# Fitting a minibinder to the antitoxin YwqK

A glutamate on one of the target's strands sits where two helices of the starting binder come together, its negative charge surrounded by tyrosines and basic side chains. The target is YwqK, the antitoxin of the YwqJK toxin-antitoxin module of Actinopolyspora biskrensis, and the binder has 69 residues. All structures and binding outcomes here come from computation, not measurement.

Target sequence: MSMLFRLKSSLGRGVMFRITEDEVESGFDETALYQGFPFTGEVVEETRGGVLVALTTYVDGVPDGVTKEWYPDGAKRSEGYNSRGRAIGTHVEWHKNGTLAREARFSDTGGYLGQRRWDDDGTLTLDDF

Starting binder: NEALEILEDWYDKFYDSEDFSWDSFVDLLKELGIDADKLPEKVKGLTDSQQRQAMRRLYKRIKKKLRNR

Folding the sequences together gives this model.
């Protein structure tokens, strides 16, 4: 648990403001708005049965922080980080059976550096590094 | 109403499918006669997860429009 997370928990119940994709409005520049304001917090998507399938952190209406997806059975689907709306670092994706499907890498400023892809039997199908 | 039901059923399968793509979503909208407003210009070249997020956002916008008719 990060120091920031613990500090927010000790000060109150609202650790990170969370809304659903249904509550998001897109601004002219695709900024995520909540009730007319650029949103800071987590935006999530759930199935009709209430199963979490996507979470993306926003700062001032722009993806900034962690982004994750799950299959409806709870298995991980993707994980990565954004900075000011751009993917940075390593973004990983998994097949439904849990095997690695893709690894993509981005510079600290969002420049694409390369990727690998695998079939669900573990066979490398693309190596663009 | 009928288009909305078909679209909602498609979206339920979207969560669990590795084969859904931006192009297949656009084709579905055309088959249903749904006039999607401006499509995101940069969907081509996005990561797979970014494309899925763009599809989620566009789906929610279309759903709201169809319910307000």
């Amino acid at each position: 648990m990060s120091m920031l997370f613990r500090l927010k928990s000790s000060l109150g119940r609202g650790v990170m403001f969370r809304i659903t994709e249904d509550e998001v409005e897109s601004g002219f520049d695709e900024t995520a708005l909540y009730q007319g304001f650029p949103f800071t917090g987590e935006v999530v998507e759930e199935t009709r049965g209430g199963v979490l399938v996507a979470l993306t952190t926003y700062v001032d209406g722009v993806p900034d922080g962690v982004t994750k997806e799950w299959y409806p059975d709870g298995a991980k689907r993707s994980e990565g980080y954004n900075s000011r709306g751009r993917a940075i670092g390593t973004h990983v994706e998994w097949h439904k059976n849990g095997t690695l499907a893709r690894e993509a890498r981005f510079s600290d400023t969002g420049g694409y550096l390369g990727q690998r892809r695998w079939d669900d039997d573990g066979t490398l199908t693309l190596d663009d590094f | 109403n009928e288009a909305l039901e078909i679209l909602e059923d498609w979206y339920d399968k979207f969560y669990d499918s590795e084969d859904f793509s931006w192009d297949s979503f656009v084709d579905l909208l055309k088959e249903l006669g749904i006039d999607a407003d401006k499509l995101p210009e940069k969907v081509k070249g996005l990561t797979d997860s970014q494309q899925r997020q763009a599809m989620r956002r566009l789906y929610k916008r279309i759903k709201k429009k169809l319910r307000n008719r």

That glutamate is the target's Glu45. Each round mutates the binder and compares the result with the baseline, the best design so far.

## Glutamine for Ser49, arginine for Lys64

Would glutamine in place of Ser49 and arginine in place of Lys64, both on helix 4, make a stronger or a weaker candidate? Weaker, the prediction says. Position 49 trades a backbone hydrogen bond with target Glu93 for a bond to Thr67, while Arg64 loses lysine's bond to the backbone of target Asp22. The binder's Tyr11 also leaves Glu45. The starting design remains the baseline.

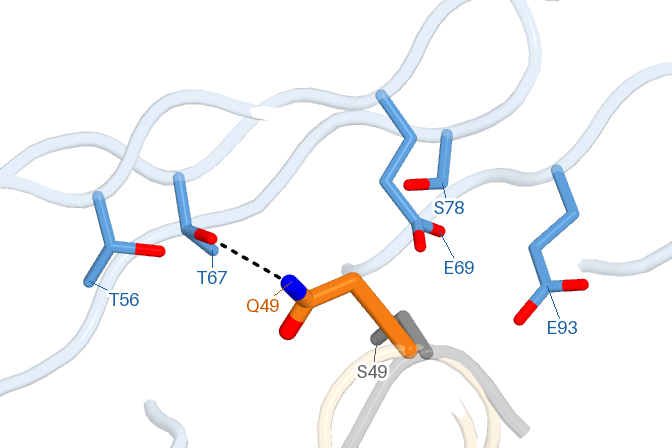
Glutamine in place of Ser49 near Thr67, Glu69 and Ser78, with the old side chain gray, the new one orange and target residues blue. In every panel, a dashed line is a polar contact in that particular model; the discussion ignores those that don't recur across predictions.

## Phenylalanine for Tyr11, aspartate for Ser17

Is phenylalanine in place of Tyr11, with aspartate in place of Ser17, harmful or helpful to the complex? Harmful, as modelled. Lacking a hydroxyl, Phe11 on helix 1 cannot hydrogen-bond to target Glu45, and it loses the packing too. Asp17, in the following loop, keeps the backbone bond to target Arg77. Neither mutation is kept.

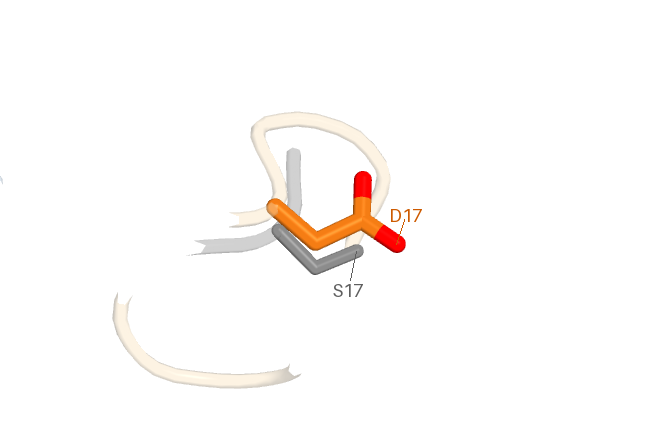
Aspartate in place of Ser17, with no target residue close enough to draw.

## Lysine for Gln53, methionine for Arg57

Would lysine in place of Gln53 and methionine in place of Arg57 tighten or loosen the grip? The prediction is a looser grip. Both original helix 4 residues bond to target Glu21, and Arg57 also reaches Val24 and Tyr58. Lys53 bonds to Tyr58 instead, and uncharged Met57 only grazes Glu21, so losing the salt bridge probably hurts. The baseline stands.

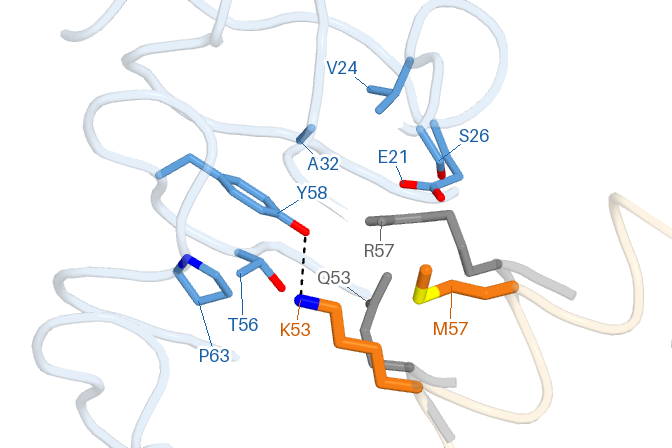
Lysine in place of Gln53 and methionine in place of Arg57, near target Glu21, Val24 and Tyr58.

## Phenylalanine for Tyr11, glutamine for Tyr15

Does phenylalanine in place of Tyr11, with glutamine in place of Tyr15, give a stronger or a weaker candidate? Neither; the two designs are predicted to be about equivalent. Phe11 still rests against target Glu45, but Gln15 retains only a backbone bond to Arg77, shedding the ring's contacts with Glu45, Thr47, Val53 and Pro72. The contacts do not explain why this costs so little. The baseline is unchanged.

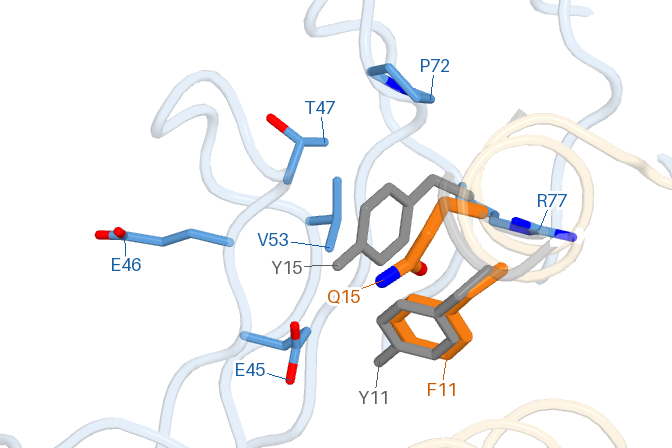
Phenylalanine in place of Tyr11 and glutamine in place of Tyr15, near target Glu45, Thr47 and Val53.

## Proline for Thr47, lysine for Arg52

Do proline in place of the binder's Thr47 and lysine in place of Arg52 harm or help? They are predicted to do great harm. Thr47, in a loop, lies against target Phe106, while Arg52 on helix 4 bridges Glu69 and Glu93. The variant has no reliable placement on the target, so neither mutation can be singled out, and both are dropped.

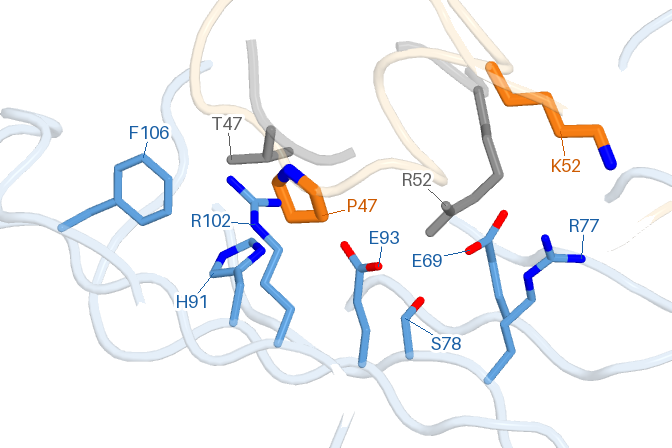
Proline in place of Thr47 and lysine in place of Arg52, with target Glu69, Glu93 and Phe106.

## Isoleucine for Thr47, lysine for Arg56

Would isoleucine in place of Thr47 and lysine in place of Arg56 tighten or loosen the hold? Loosen it, in the model. Ile47 adds packing against target His91 and Ala104. Lys56 on helix 4, however, pairs with Glu45 instead of Glu69, and the binder's Gln53 and Arg57 lose their bonds to Glu21. Those losses may outweigh the added packing, and the baseline stays.

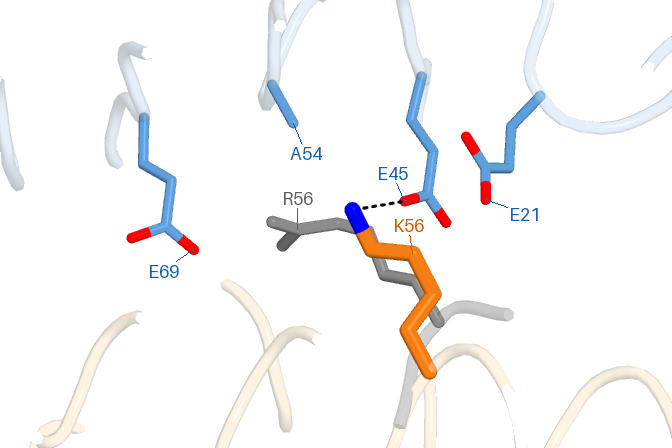
Lysine in place of Arg56, among target Glu21, Glu45, Ala54 and Glu69.

## Lysine for Tyr15, histidine for Glu18

Is the variant with lysine in place of Tyr15 and histidine in place of Glu18 stronger or weaker? It is expected to be weaker. Lys15 gains a salt bridge to target Glu45 but packs less widely. Glu18, in a loop, nestles against target Tyr71, His95 and Lys96 and hydrogen-bonds to the last two, whereas His18 keeps only Tyr71. The pair is set aside.

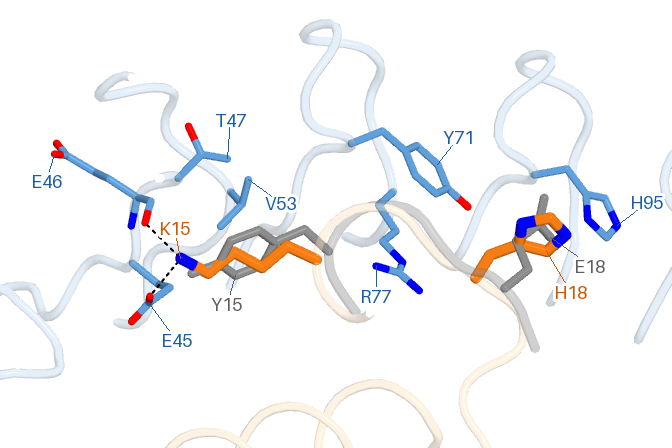
Lysine in place of Tyr15 and histidine in place of Glu18, near target Glu45, Tyr71 and His95.

## Proline for Asp48, leucine for Ala54

Are proline in place of Asp48 and leucine in place of Ala54 harmful or helpful? Helpful, by prediction. Asp48 pairs with target Arg117 but sits near the like charge of Glu93. Pro48 gives up the salt bridge, removes the repulsion and packs against Glu93 and Arg102; proline also suits the start of a helix. Leu54 makes no lasting target contact, though it could contribute through the fold. Both enter the baseline.

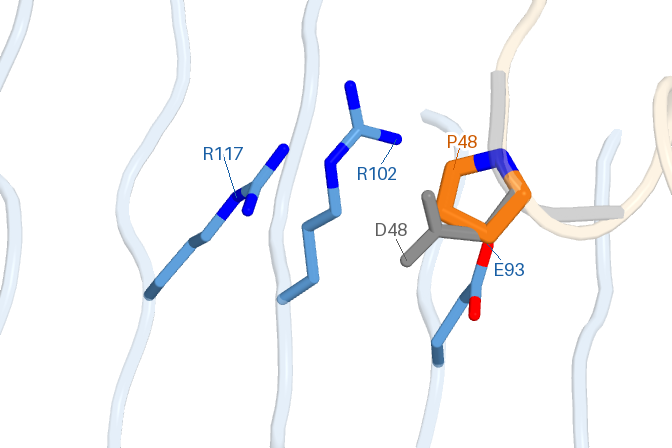
Proline in place of Asp48, beside target Glu93, Arg102 and Arg117.

## Tyrosine for Asp12 and Pro48

Would tyrosine in place of both Asp12 and Pro48 tighten or loosen the grip? Loosen it greatly, the calculation suggests. Tyr12 on helix 1 still touches target Arg48 but forfeits the salt bridge. Tyr48 keeps proline's packing partners and adds a hydrogen bond to Arg117, yet the binder's Tyr15 loses Glu45 and Pro72. The rings may unsettle the wider fit, and neither is kept.

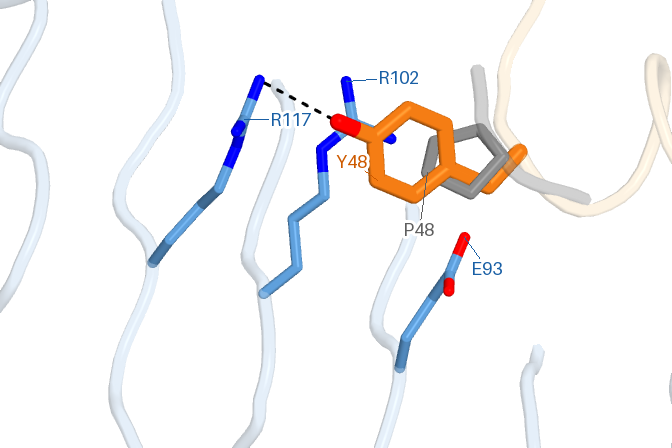
Tyrosine in place of Pro48, beside target Glu93, Arg102 and Arg117.

## Serine for Glu18, methionine for Thr47

Would serine in place of Glu18 and methionine in place of Thr47 make a stronger or a weaker candidate? Weaker, as computed. Met47 spreads beyond target Phe106 to His91, Arg102 and Ala104, but Ser18 loses the bonds to His95 and Lys96, probably being too short. Again more packing at position 47 accompanies polar losses elsewhere, and the baseline holds.

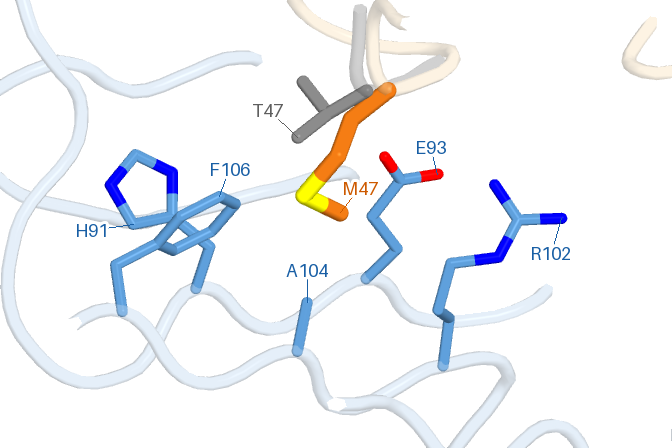
Methionine in place of Thr47, near target His91, Arg102, Ala104 and Phe106.

## Threonine for Tyr15, glutamine for Arg52

Is threonine in place of Tyr15, with glutamine in place of Arg52, harmful or helpful? Very harmful, in the model. Neither new residue holds on to the target, and the binder sits in a different pose. Glutamine has no charge to offer target Glu69 and Glu93, which plausibly removes an anchor. Both mutations are discarded.

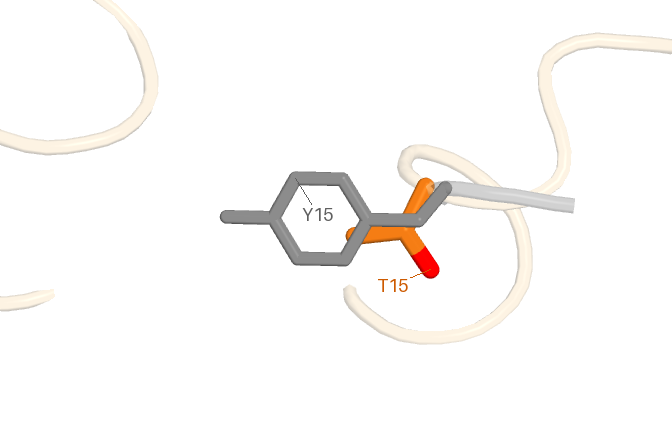
Threonine in place of Tyr15, with the old binder laid onto the new pose and no target residue close enough to draw.

## Histidine for Arg52, valine for Gln53

Do histidine in place of Arg52 and valine in place of Gln53 tighten or loosen the hold? A much looser hold is predicted. His52, shorter and mostly neutral, hydrogen-bonds to target Glu69 but forms neither salt bridge. Nonpolar Val53 cannot replace glutamine's bond to Glu21. The baseline stays put.

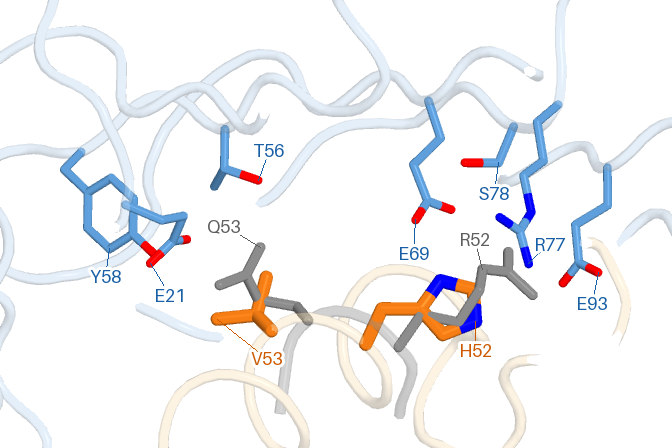
Histidine in place of Arg52 and valine in place of Gln53, near target Glu21, Glu69 and Glu93.

## Lysine for Arg56, leucine for Arg57

Is a binder with lysine in place of Arg56 and leucine in place of Arg57 a stronger or a weaker candidate? Far weaker, by prediction. Lys56 again pairs with target Glu45 rather than Glu69, so positive charge alone seems insufficient. Leu57 loses Glu21, Val24 and Tyr58, and the pose shifts. The arginines stay.

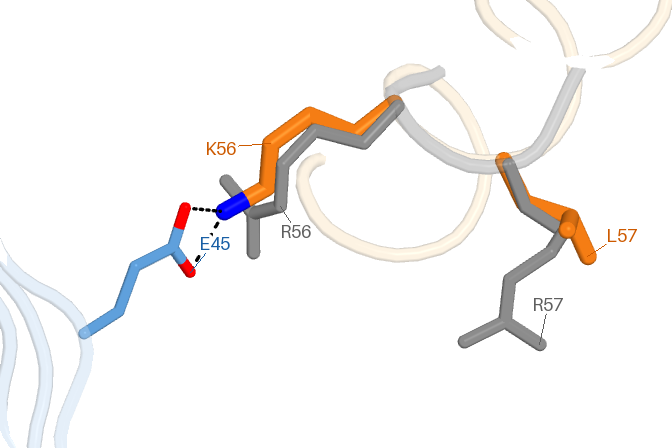
Lysine in place of Arg56 and leucine in place of Arg57, with target Glu45 and the old binder laid onto the new pose.

## Tyrosine for Glu18, valine for Arg56

Are tyrosine in place of Glu18 and valine in place of Arg56 harmful or helpful? The computed effect is severely harmful. Tyr18 finds target Glu93 and Ala101 but loses the hydrogen bonds to His95 and Lys96. Val56 touches Glu45 and has no charge for Glu69. Either loss could matter, and neither mutation goes forward.

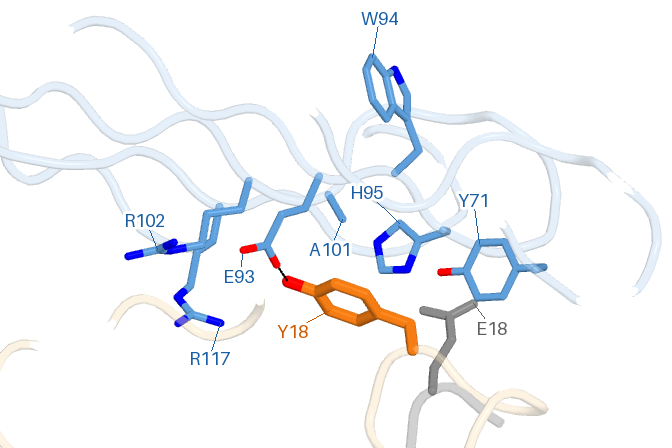
Tyrosine in place of Glu18, near target Tyr71, Glu93, His95 and Ala101.

## Glutamine for Tyr15, histidine for Lys60

Would glutamine in place of Tyr15 and histidine in place of Lys60 tighten or loosen the grip? Tighten it, the prediction says. Gln15 preserves the hydrogen bond to target Glu45 and rests on target Thr47. His60 on helix 4 trades salt bridges with Asp22 and Glu45 for packing and a hydrogen bond at Glu45. The binder's Asp9 also gains a salt bridge to target Arg48. Credit cannot be divided, and both mutations join the baseline.

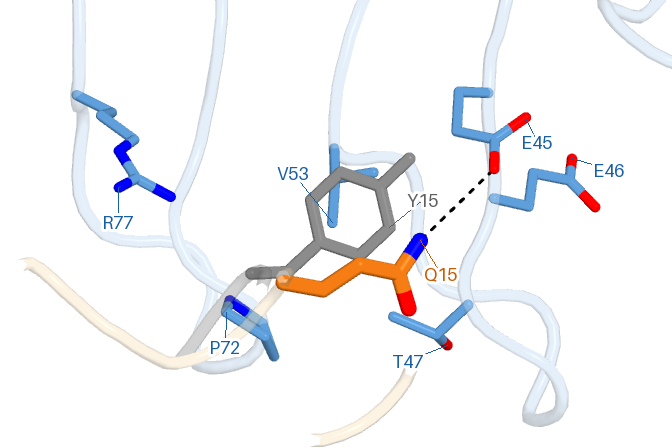
Glutamine in place of Tyr15, near target Glu45, Thr47 and Arg77.

## Leucine for Lys42, glutamine for Ser49

Do leucine in place of Lys42 and glutamine in place of Ser49 give a stronger or a weaker candidate? Stronger, as modelled. Leu42 on helix 3 gives up a salt bridge to target Glu30, while position 49 moves its hydrogen bond from Glu69 to Thr67. Gln49 makes that same bond in the first round's weaker variant, so the partner mutation or the changed background probably matters. Both are carried forward.

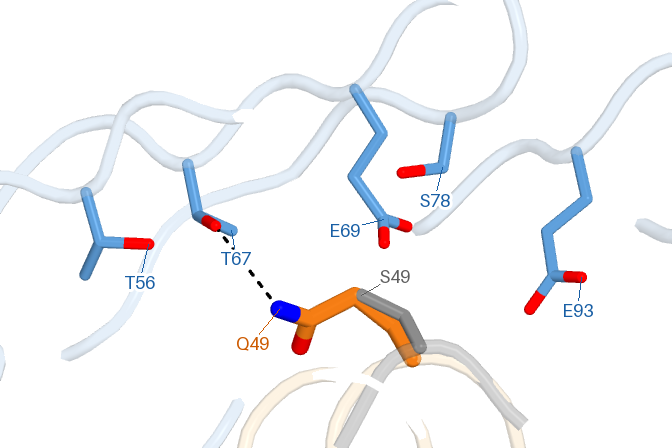
Glutamine in place of Ser49, near target Thr67, Glu69 and Ser78.

## Lysine for Tyr11 and Arg52

Is lysine in place of both Tyr11 and Arg52 harmful or helpful? Very harmful, by prediction. Lys11 exchanges the ring's packing on target Glu45 for a salt bridge. Lys52 pairs with Glu69 but loses Glu93 and the packing against Arg77, whose like charge remains close. Arginine's broad, forked tip seems better suited to spanning two carboxylates. The baseline stands.

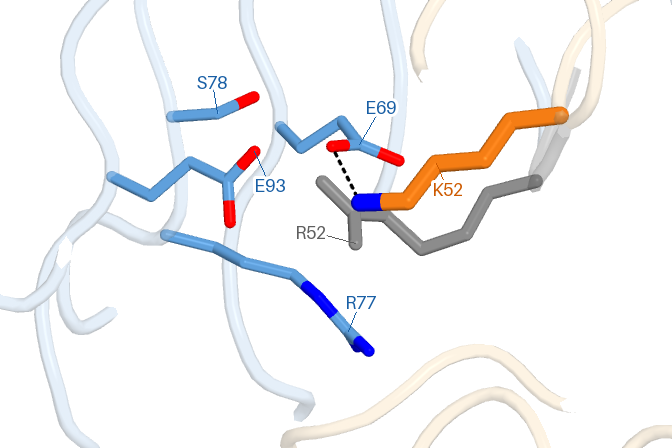
Lysine in place of Arg52, among target Glu69, Arg77 and Glu93.

## Arginine for Gln15, lysine for Glu18

Would arginine in place of Gln15 and lysine in place of Glu18 tighten or loosen the hold? Loosen it sharply, in the model. Arg15 gains a salt bridge to target Glu45, but Lys18 loses all of glutamate's contacts, perhaps repelled by target Arg77 and Lys96. Neither is adopted.

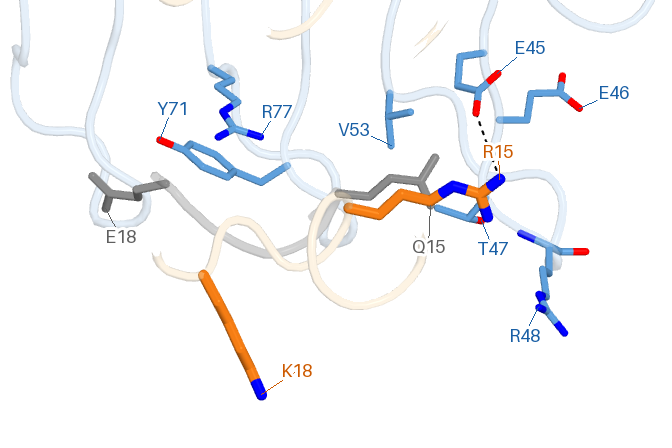
Arginine in place of Gln15 and lysine in place of Glu18, near target Glu45, Tyr71 and Arg77.

## What the predictions favor

The best design carries Gln15, Leu42, Pro48, Gln49, Leu54 and His60. It is predicted to bind far better than the start, with a confidently modelled interface.

Final binder: NEALEILEDWYDKFQDSEDFSWDSFVDLLKELGIDADKLPELVKGLTPQQQRQLMRRLYHRIKKKLRNR

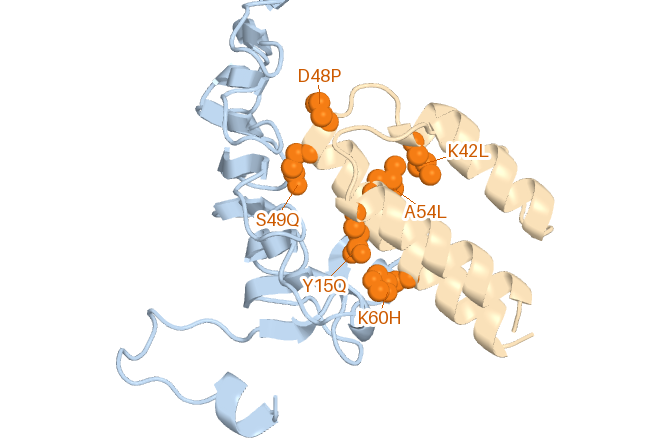
The whole final complex, with the target pale blue, the binder pale orange and side chains that differ from the start as orange spheres.

Because the mutations come in pairs, preferences at single positions are inferences. The predictions favor a row of arginines on helix 4 facing the target's glutamates: Arg52 for Glu69 and Glu93, Arg56 for Glu69, and Arg57, supported by Gln53, for Glu21. They favor acidic residues toward the target's basic loops, with Asp12 at Arg48 and Glu18 at His95 and Lys96. Around target Glu45, the preferred side chains are polar and largely neutral: Tyr11, Gln15 and His60. Compact, uncharged Pro48 suits the spot beside target Glu93 and Arg102.

The predictions argue against replacing those arginines, even with lysine, against giving up Glu18, and against expecting another salt bridge to Glu45 or more bulk at binder positions 47 and 48 to make up for polar contacts lost elsewhere.